Student: The target is a SET domain-containing protein-lysine N-methyltransferase from Ignavibacteriota: MKSLDKGWEDKFVIKKSKIKGAGKGVFATKEIKKGEHIGYYTGKAIKAKQLDKEPYISSLFILQITKNHFIYGEGKESNFVSFINHSNKPNAELIVSTRWKTGRIAAIRKIKPGEEIFYNYSDGYWKALEKTPG

The starting nanobody, numbered sequentially along its chain, is: EVQLVESGGGLVQPGGSLRLSCAASGSISRIFVMAWYRQAPGKGRELVAGIVLRGYINYADSVKGRFTISRDNAKNTLYLQMNSLRPEDTAVYYCAFYGILSGTGEVGSYWGQGTLVTVSS

A model of the two together, with the target as the first chain:
């Protein structure tokens, strides 16, 4: 997984987020075109049963791919993508492939050098709730 | 089994306040979303407010500044403080959780039975 985004430092840097209290964020250092791939969200693949035990139950870095496939975005298998912060007005989007069990971030508009990268963490969750009442 | 029980609904005059509570029984081991939805007669169910992973809070535009969502993790309780109520806030309010049911390993959506809020002059 990590080798899929080898050389990411050419276009991105991790530094203090422009959002107060958000810690670190990911910033573009070069222009990113609309639709351009930014990176895969990497980490240890885990199943839902593992989420109720340490270290996963207390982690804030969990990406859902399917109902029983999650990516744990901390530790040695994680990468820069887990530092991308949330916005309700994002410049990027999460693209999930349930077939390949991947999550990747891609730009939804041109991103200028110096801009922080954001995607919306929550839109998928609202849709999931609304599809499955009981 | 997980059961969500709403309380705090009722009849109130415009400009009044109500506080809704939602208590969860049973075991949801990991909660991704806690939310309040509402459904007015003849309309679809709509999101009112939600708390998502990492503590991000979202409000419908129609309730921003008037409603406040909060939770008490120690009691597995979700709250909705509704101030400056208007007739258009009249609806059945539903509590919803999205998470992992302990012991099953499956992600599920859990909904309460609803509590009626009527705002009438």
């Amino acid at each position: 997984m990590k080798s899929l985004d080898k050389g990411w430092e050419d276009k991105f840097v991790i530094k203090k987020s422009k959002i107060k209290g958000a810690g670190k964020g990911v910033f573009a250092t070069k222009e990113i075109k609309k639709g351009e791939h930014i990176g895969y969200y990497t980490g240890k693949a885990i199943k839902a049963k593992q989420l109720d035990k340490e270290p996963y139950i207390s982690s804030l870095f969990i990406l859902q791919i399917t109902k029983n496939h999650f990516i744990y975005g901390e530790g040695k298998e994680s990468n820069f993508v887990s530092f991308i912060n949330h916005s309700n007005k994002p410049n990027a989007e999460l693209i999930v492939s349930t077939r390949w069990k991947t999550g990747r971030i891609a730009a939804i508009r041109k991103i200028k050098p110096g801009e922080e990268i954001f995607y919306n963490y929550s839109d998928g969750y609202w849709k999931a709730l609304e599809k499955t009442p009981g | 089994e997980v059961q969500l029980v709403e309380s705090g609904g009722g009849l109130v005059q415009p400009g009044g306040s109500l506080r809704l509570s939602c208590a969860a029984s049973g075991s949801i081991s990991r909660i991704f979303v806690m939310a309040w939805y509402r459904q007015a007669p003849g309309k679809g169910r709509e999101l009112v407010a939600g708390i998502v992973l990492r503590g991000y809070i979202n409000y419908a535009d129609s309730v921003k500044g008037r409603f406040t969502i909060s939770r008490d993790n120690a009691k597995n309780t979700l709250y909705l403080q509704m101030n400056s109520l208007r007739p258009e806030d009249t609806a059945v309010y539903y509590c919803a959780f999205y998470g992992i049911l302990s012991g099953t390993g499956e992600v599920g959506s859990y909904w309460g039975q609803g509590t009626l809020v009527t705002v009438s002059s």

Tutor: All structures and binding effects here are computed, and none has been tested experimentally.

Student: What happens with tyrosine in place of Phe97 and arginine in place of Ser109, both in CDR3? Phe97 grazes the target's Leu129, while Ser109 contacts it and hydrogen-bonds to Thr132.

Tutor: Predicted affinity decreases, and no reliable pose emerges. Arginine may be too long for serine's niche, but either mutation could be responsible.

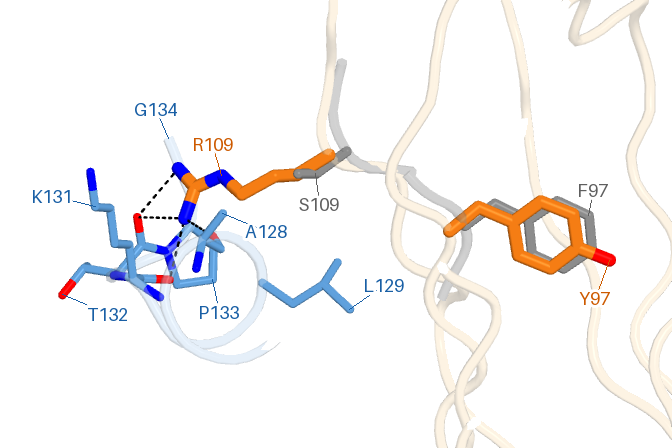
Arg109 and Tyr97 near target Leu129 and Thr132, with old side chains gray, new ones orange and target residues blue. Here and below, any dashes link polar atoms that lie close in one sampled model; the text goes by what most predictions agree on, which may be fewer bonds.

Student: What about histidine in place of the nanobody's Tyr56, which lies in CDR2 against target His86 and Tyr121?

Tutor: Predicted binding is about the same, so the parent stays. Histidine keeps both contacts, suggesting that another polar ring can serve.

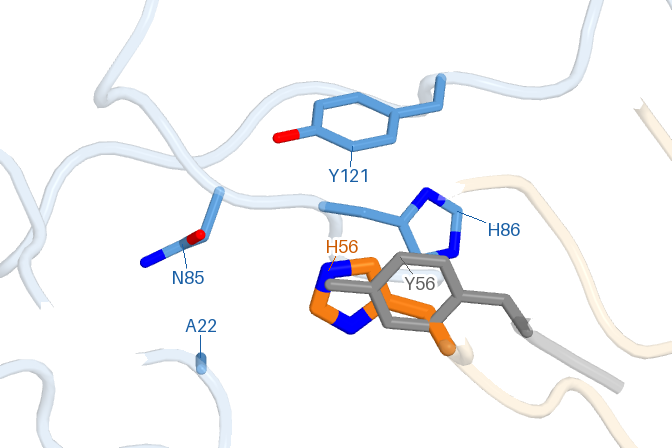
Histidine replacing Tyr56 beside target His86 and Tyr121.

Student: And leucine in place of Ala96, a CDR3 residue touching the target's Leu129?

Tutor: It scores below the parent, with an uncertain pose. There is probably little room for a larger side chain against Leu129.

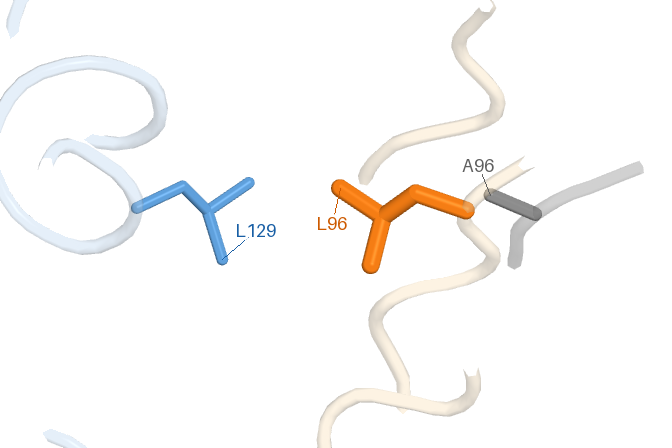
Leucine replacing Ala96 near target Leu129.

Student: In CDR1, Phe32 meets target Phe70 and Tyr125. How does tyrosine in place of Phe32 fare?

Tutor: It is predicted to bind worse, and its placement is unreliable. The added hydroxyl may crowd this hydrophobic patch or be buried without a partner.

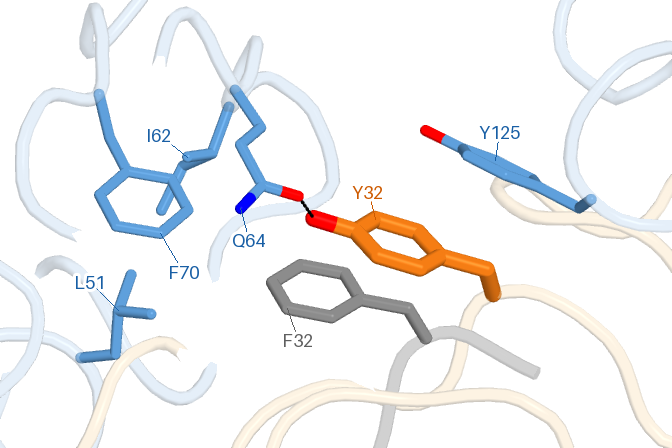
Tyrosine replacing Phe32 near target Phe70 and Tyr125.

Student: Consider methionine in place of CDR3's Glu106, which has no stable target contact, with proline in place of Ser109, the partner of target Thr132.

Tutor: The pair is predicted to diminish binding and yields no trustworthy pose. Proline removes the hydroxyl and constrains the backbone, which could matter, though methionine's share is unknown.

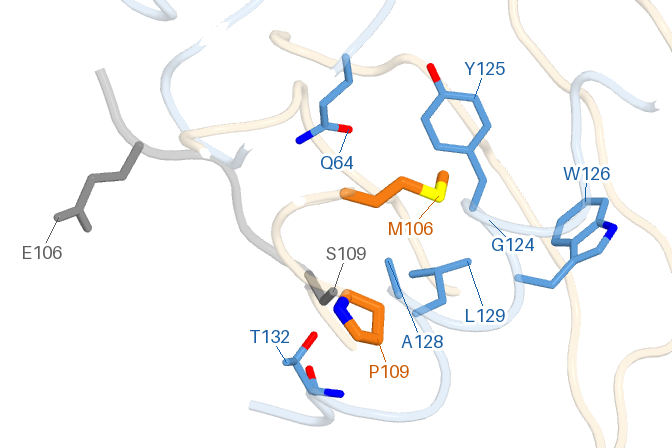
Pro109 and Met106 overlaid on the parent's pose, with target Leu129 and Thr132.

Student: What of aspartate in place of Asn58, which rests against the target's Trp126 from CDR2?

Tutor: Predicted affinity increases, making this the new parent. Asp58 hydrogen-bonds to target His86 and contacts Asn88. A carboxylate is a strong acceptor, which probably suits these polar neighbors.

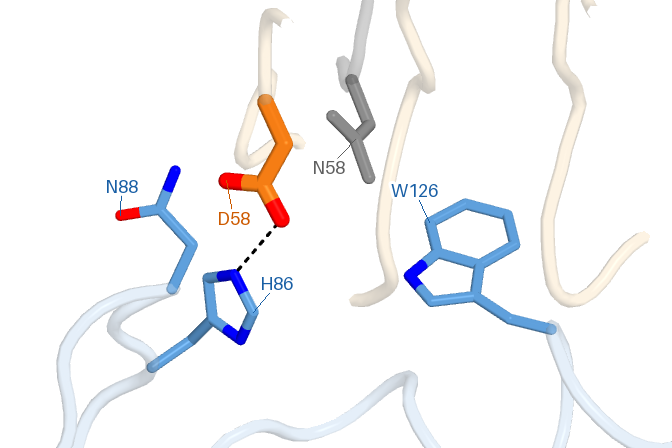
Aspartate replacing Asn58 among target His86, Asn88 and Trp126.

Student: Suppose we put tryptophan in place of that Asp58, and isoleucine in place of Phe32, the neighbor of target Phe70 and Tyr125.

Tutor: Predicted binding is far weaker. Trp58 hydrogen-bonds to Asn88 and touches Trp126 but loses the His86 bond, while Ile32 keeps only Tyr125. Losing the charge, the ring at 32, or both could explain it.

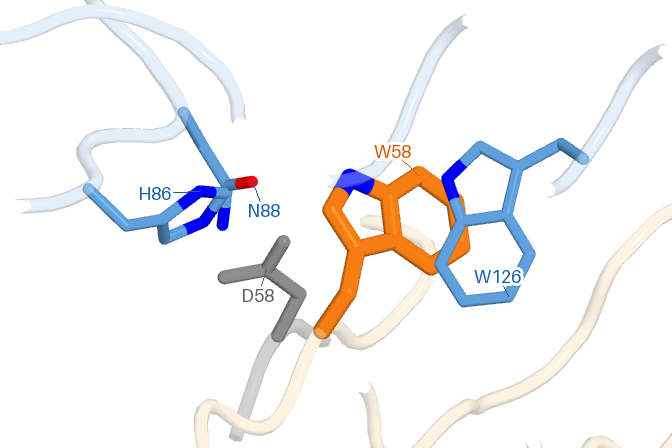
Tryptophan replacing Asp58 near target His86, Asn88 and Trp126.

Student: How about leucine in place of Ile100, where CDR3 meets target Ala48 and Leu51?

Tutor: This design scores above the parent and replaces it. Leu100 keeps Leu51, and the nanobody's Phe32 gains contact with target Ile62. Moving the side chain's branch may let this hydrophobic cluster settle better.

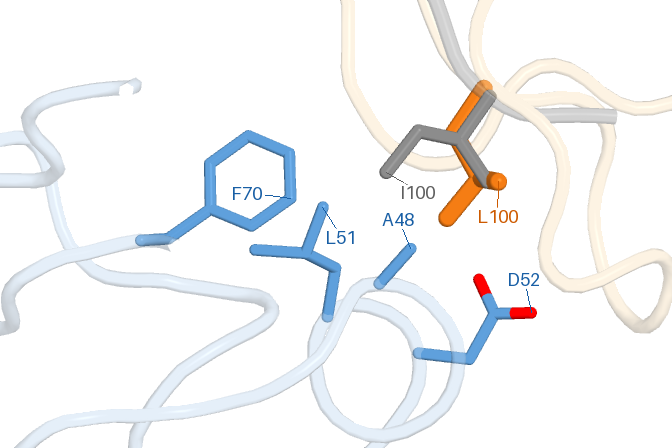
Leucine replacing Ile100 near target Ala48 and Leu51.

Student: And leucine in place of Phe97, which only brushes target Leu129?

Tutor: Predicted affinity decreases. Leu97 brushes it too, but the nanobody's Arg30, Phe32 and Asp58 lose contact with Leu51, Ile62 and Asn88, respectively. Phe97 may support the loops from within the nanobody.

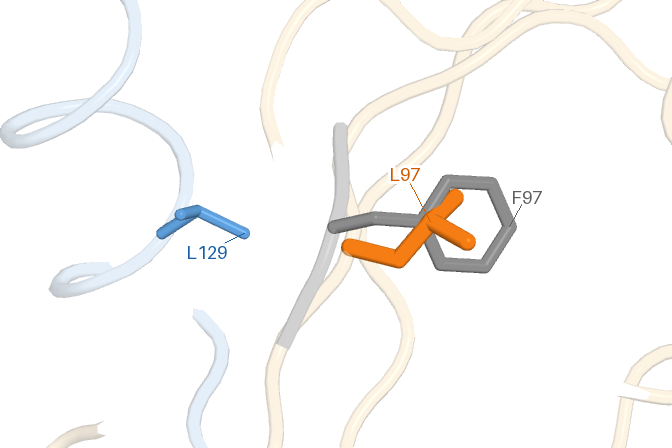
Leucine replacing Phe97 near target Leu129.

Student: Arg30 in CDR1 touches the target's Leu51 and Ile57 and hydrogen-bonds to the backbone of its Tyr56, Ile57 and Ser59. What does methionine in place of Arg30 do?

Tutor: It is predicted to bind worse. Methionine retains the hydrophobic contacts but loses those bonds, so arginine's donor-rich tip appears to matter.

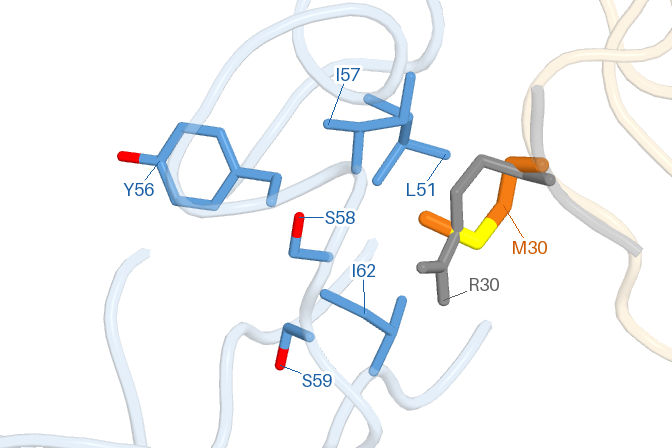
Methionine replacing Arg30 near target Leu51, Tyr56, Ile57 and Ser59.

Student: Take alanine in place of CDR1's Val33, which contacts target Tyr125 and Trp126, with aspartate in place of CDR3's Leu101, which has no lasting contact.

Tutor: Together they are predicted to boost binding greatly, and both carry forward. Ala33 keeps both contacts, and Asp101 stays off the target. The nanobody's Tyr37 gains a hydrogen bond to Trp126's backbone, Val52 reaches Tyr125 and Leu53 reaches Leu60, though some contacts elsewhere disappear. Alanine may allow a closer approach, and aspartate may suit solvent better, but their effects cannot be separated.

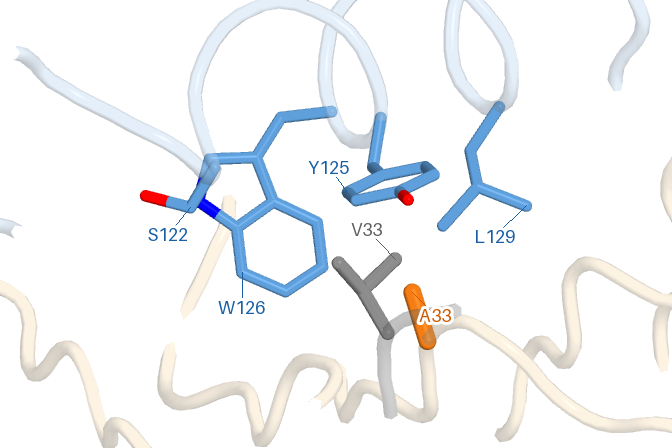
Alanine replacing Val33 beside target Tyr125 and Trp126.

Student: What about threonine in place of Glu106, still without a regular partner on the target?

Tutor: Predicted affinity is essentially unchanged, and the parent stays. Threonine finds no partner either.

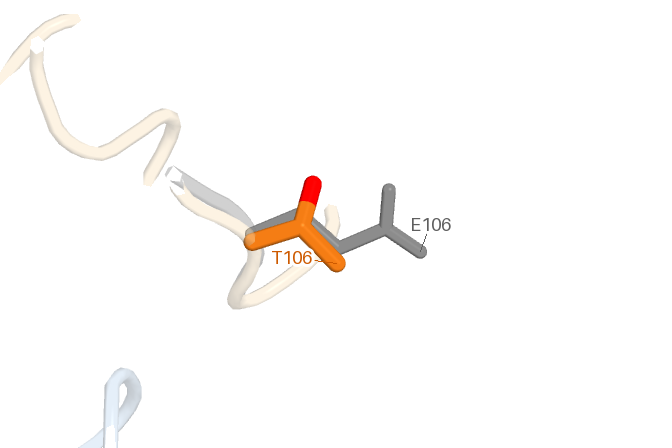
Threonine replacing Glu106, with no target residue close enough to draw.

Student: And valine in place of the nanobody's Ile57, a CDR2 residue skimming target Asn88?

Tutor: It scores level with the parent, which is kept. The faint contact disappears, as does Arg30's bond to target Tyr56, at no evident cost.

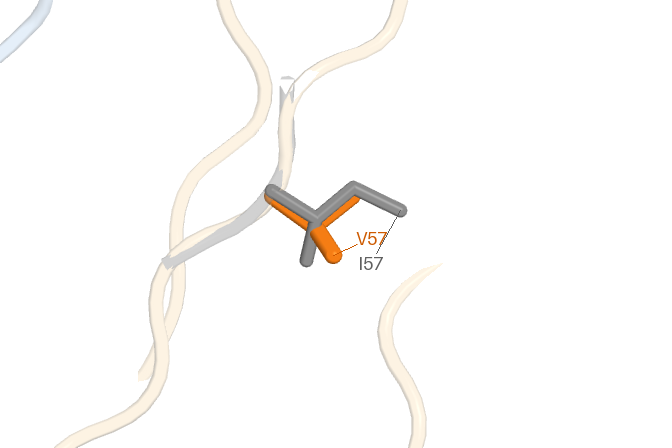
Valine replacing the nanobody's Ile57, with no target residue close enough to draw.

Student: Asp58 now hydrogen-bonds to target Asn88, Ser122 and Trp126, near the like-charged Asp123. What follows from asparagine in place of Asp58, plus isoleucine in place of Gly105, where CDR3 grazes target Ala48 and Lys49?

Tutor: Predicted affinity decreases sharply, with no dependable pose. Asparagine could weaken those bonds, but the starting design accommodates it, so added bulk or lost flexibility at 105 may contribute.

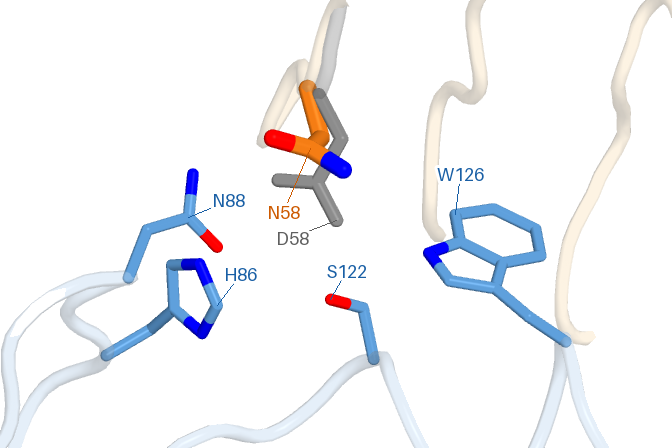
Asparagine replacing Asp58, overlaid on the parent's pose near target Asn88, Ser122 and Trp126.

Student: What about serine in place of Phe32 and isoleucine in place of Leu100? Phe32 touches target Leu51, Ile62 and Tyr125, and Leu100 touches Ala48, Leu51 and Asp52.

Tutor: The design scores far below the parent. Ser32 retains only Tyr125, and Ile100 only Leu51. Serine probably leaves a hydrophobic gap, while isoleucine undoes an earlier predicted gain.

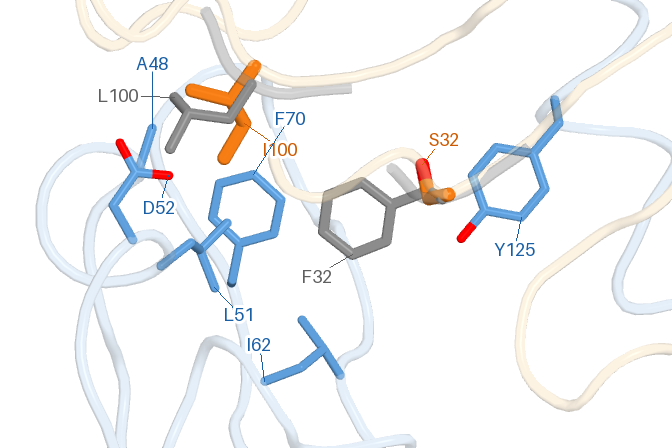
Ser32 and Ile100 near target Ala48, Leu51, Ile62 and Tyr125.

Student: The nanobody's Tyr56 now hydrogen-bonds to target Asn85, besides touching His86 and Tyr121. How does phenylalanine in place of Tyr56 do?

Tutor: Predicted binding is weaker. The ring keeps its neighbors and reaches Ala22, but the Asn85 bond is gone, as is Tyr37's bond to Trp126. Given histidine's earlier result, this position seems to prefer a ring with a polar group.

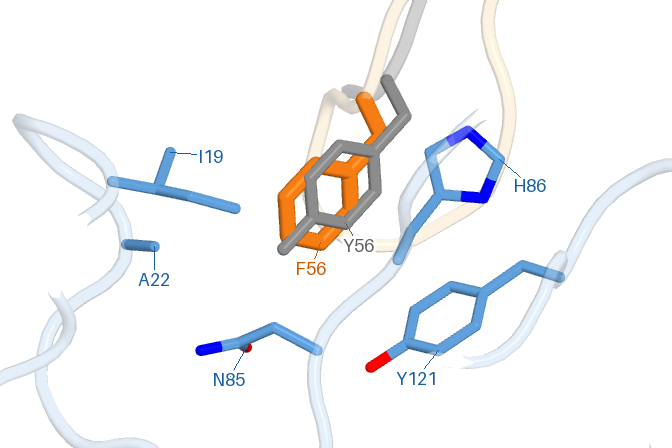
Phenylalanine replacing Tyr56 near target Ala22, Asn85, His86 and Tyr121.

Student: And serine in place of Gly103, a CDR3 residue with no persistent target contact?

Tutor: Predicted binding holds steady, so the parent remains. Serine also stays clear of the target.

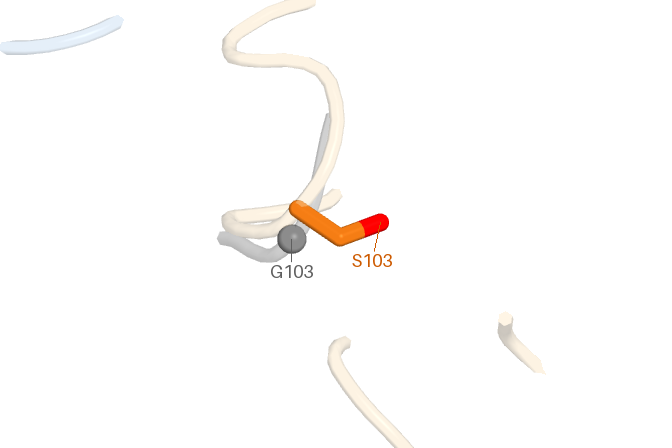
Serine replacing Gly103, with no target residue close enough to draw.

Student: Which design comes out best overall?

Tutor: The one carrying Ala33, Asp58, Leu100 and Asp101. It is predicted to bind far better than the start, with a confidently modeled interface: EVQLVESGGGLVQPGGSLRLSCAASGSISRIFAMAWYRQAPGKGRELVAGIVLRGYIDYADSVKGRFTISRDNAKNTLYLQMNSLRPEDTAVYYCAFYGLDSGTGEVGSYWGQGTLVTVSS

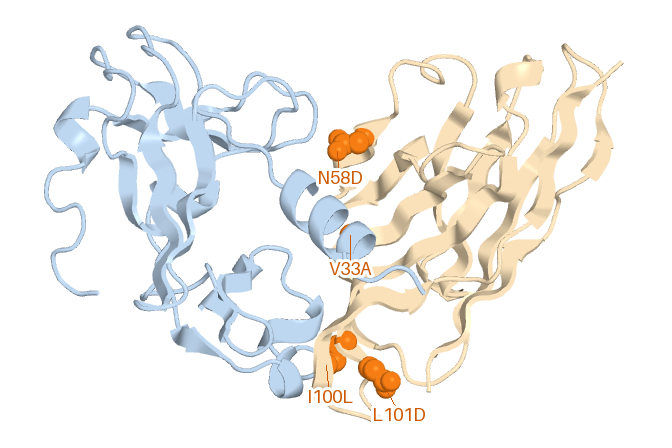
The final complex, with the target pale blue, the nanobody pale orange and side chains that differ from the start as orange spheres.

Student: So what does this target want from a binder?

Tutor: The predictions favor a close fit around the target's Tyr125, Trp126 and Leu129. Small alanines at nanobody positions 33 and 96 lie there, surrounded by Val52, Tyr98 and the framework's Tyr37, Leu47 and Trp111. Phe32 and Leu100 suit the hydrophobic patch around target Leu51, and Phe97 seems to provide support.

At polar sites they favor hydrogen bonding: Arg30 to the target's backbone, a polar ring at 56 near Asn85, Asp58 near Asn88 and Ser122, and probably Ser109 to Thr132. Positions 57, 103 and 106 tolerate the modest mutations tried. The predictions argue against enlarging Ala96, replacing either phenylalanine, or removing the polar groups at 30 and 56.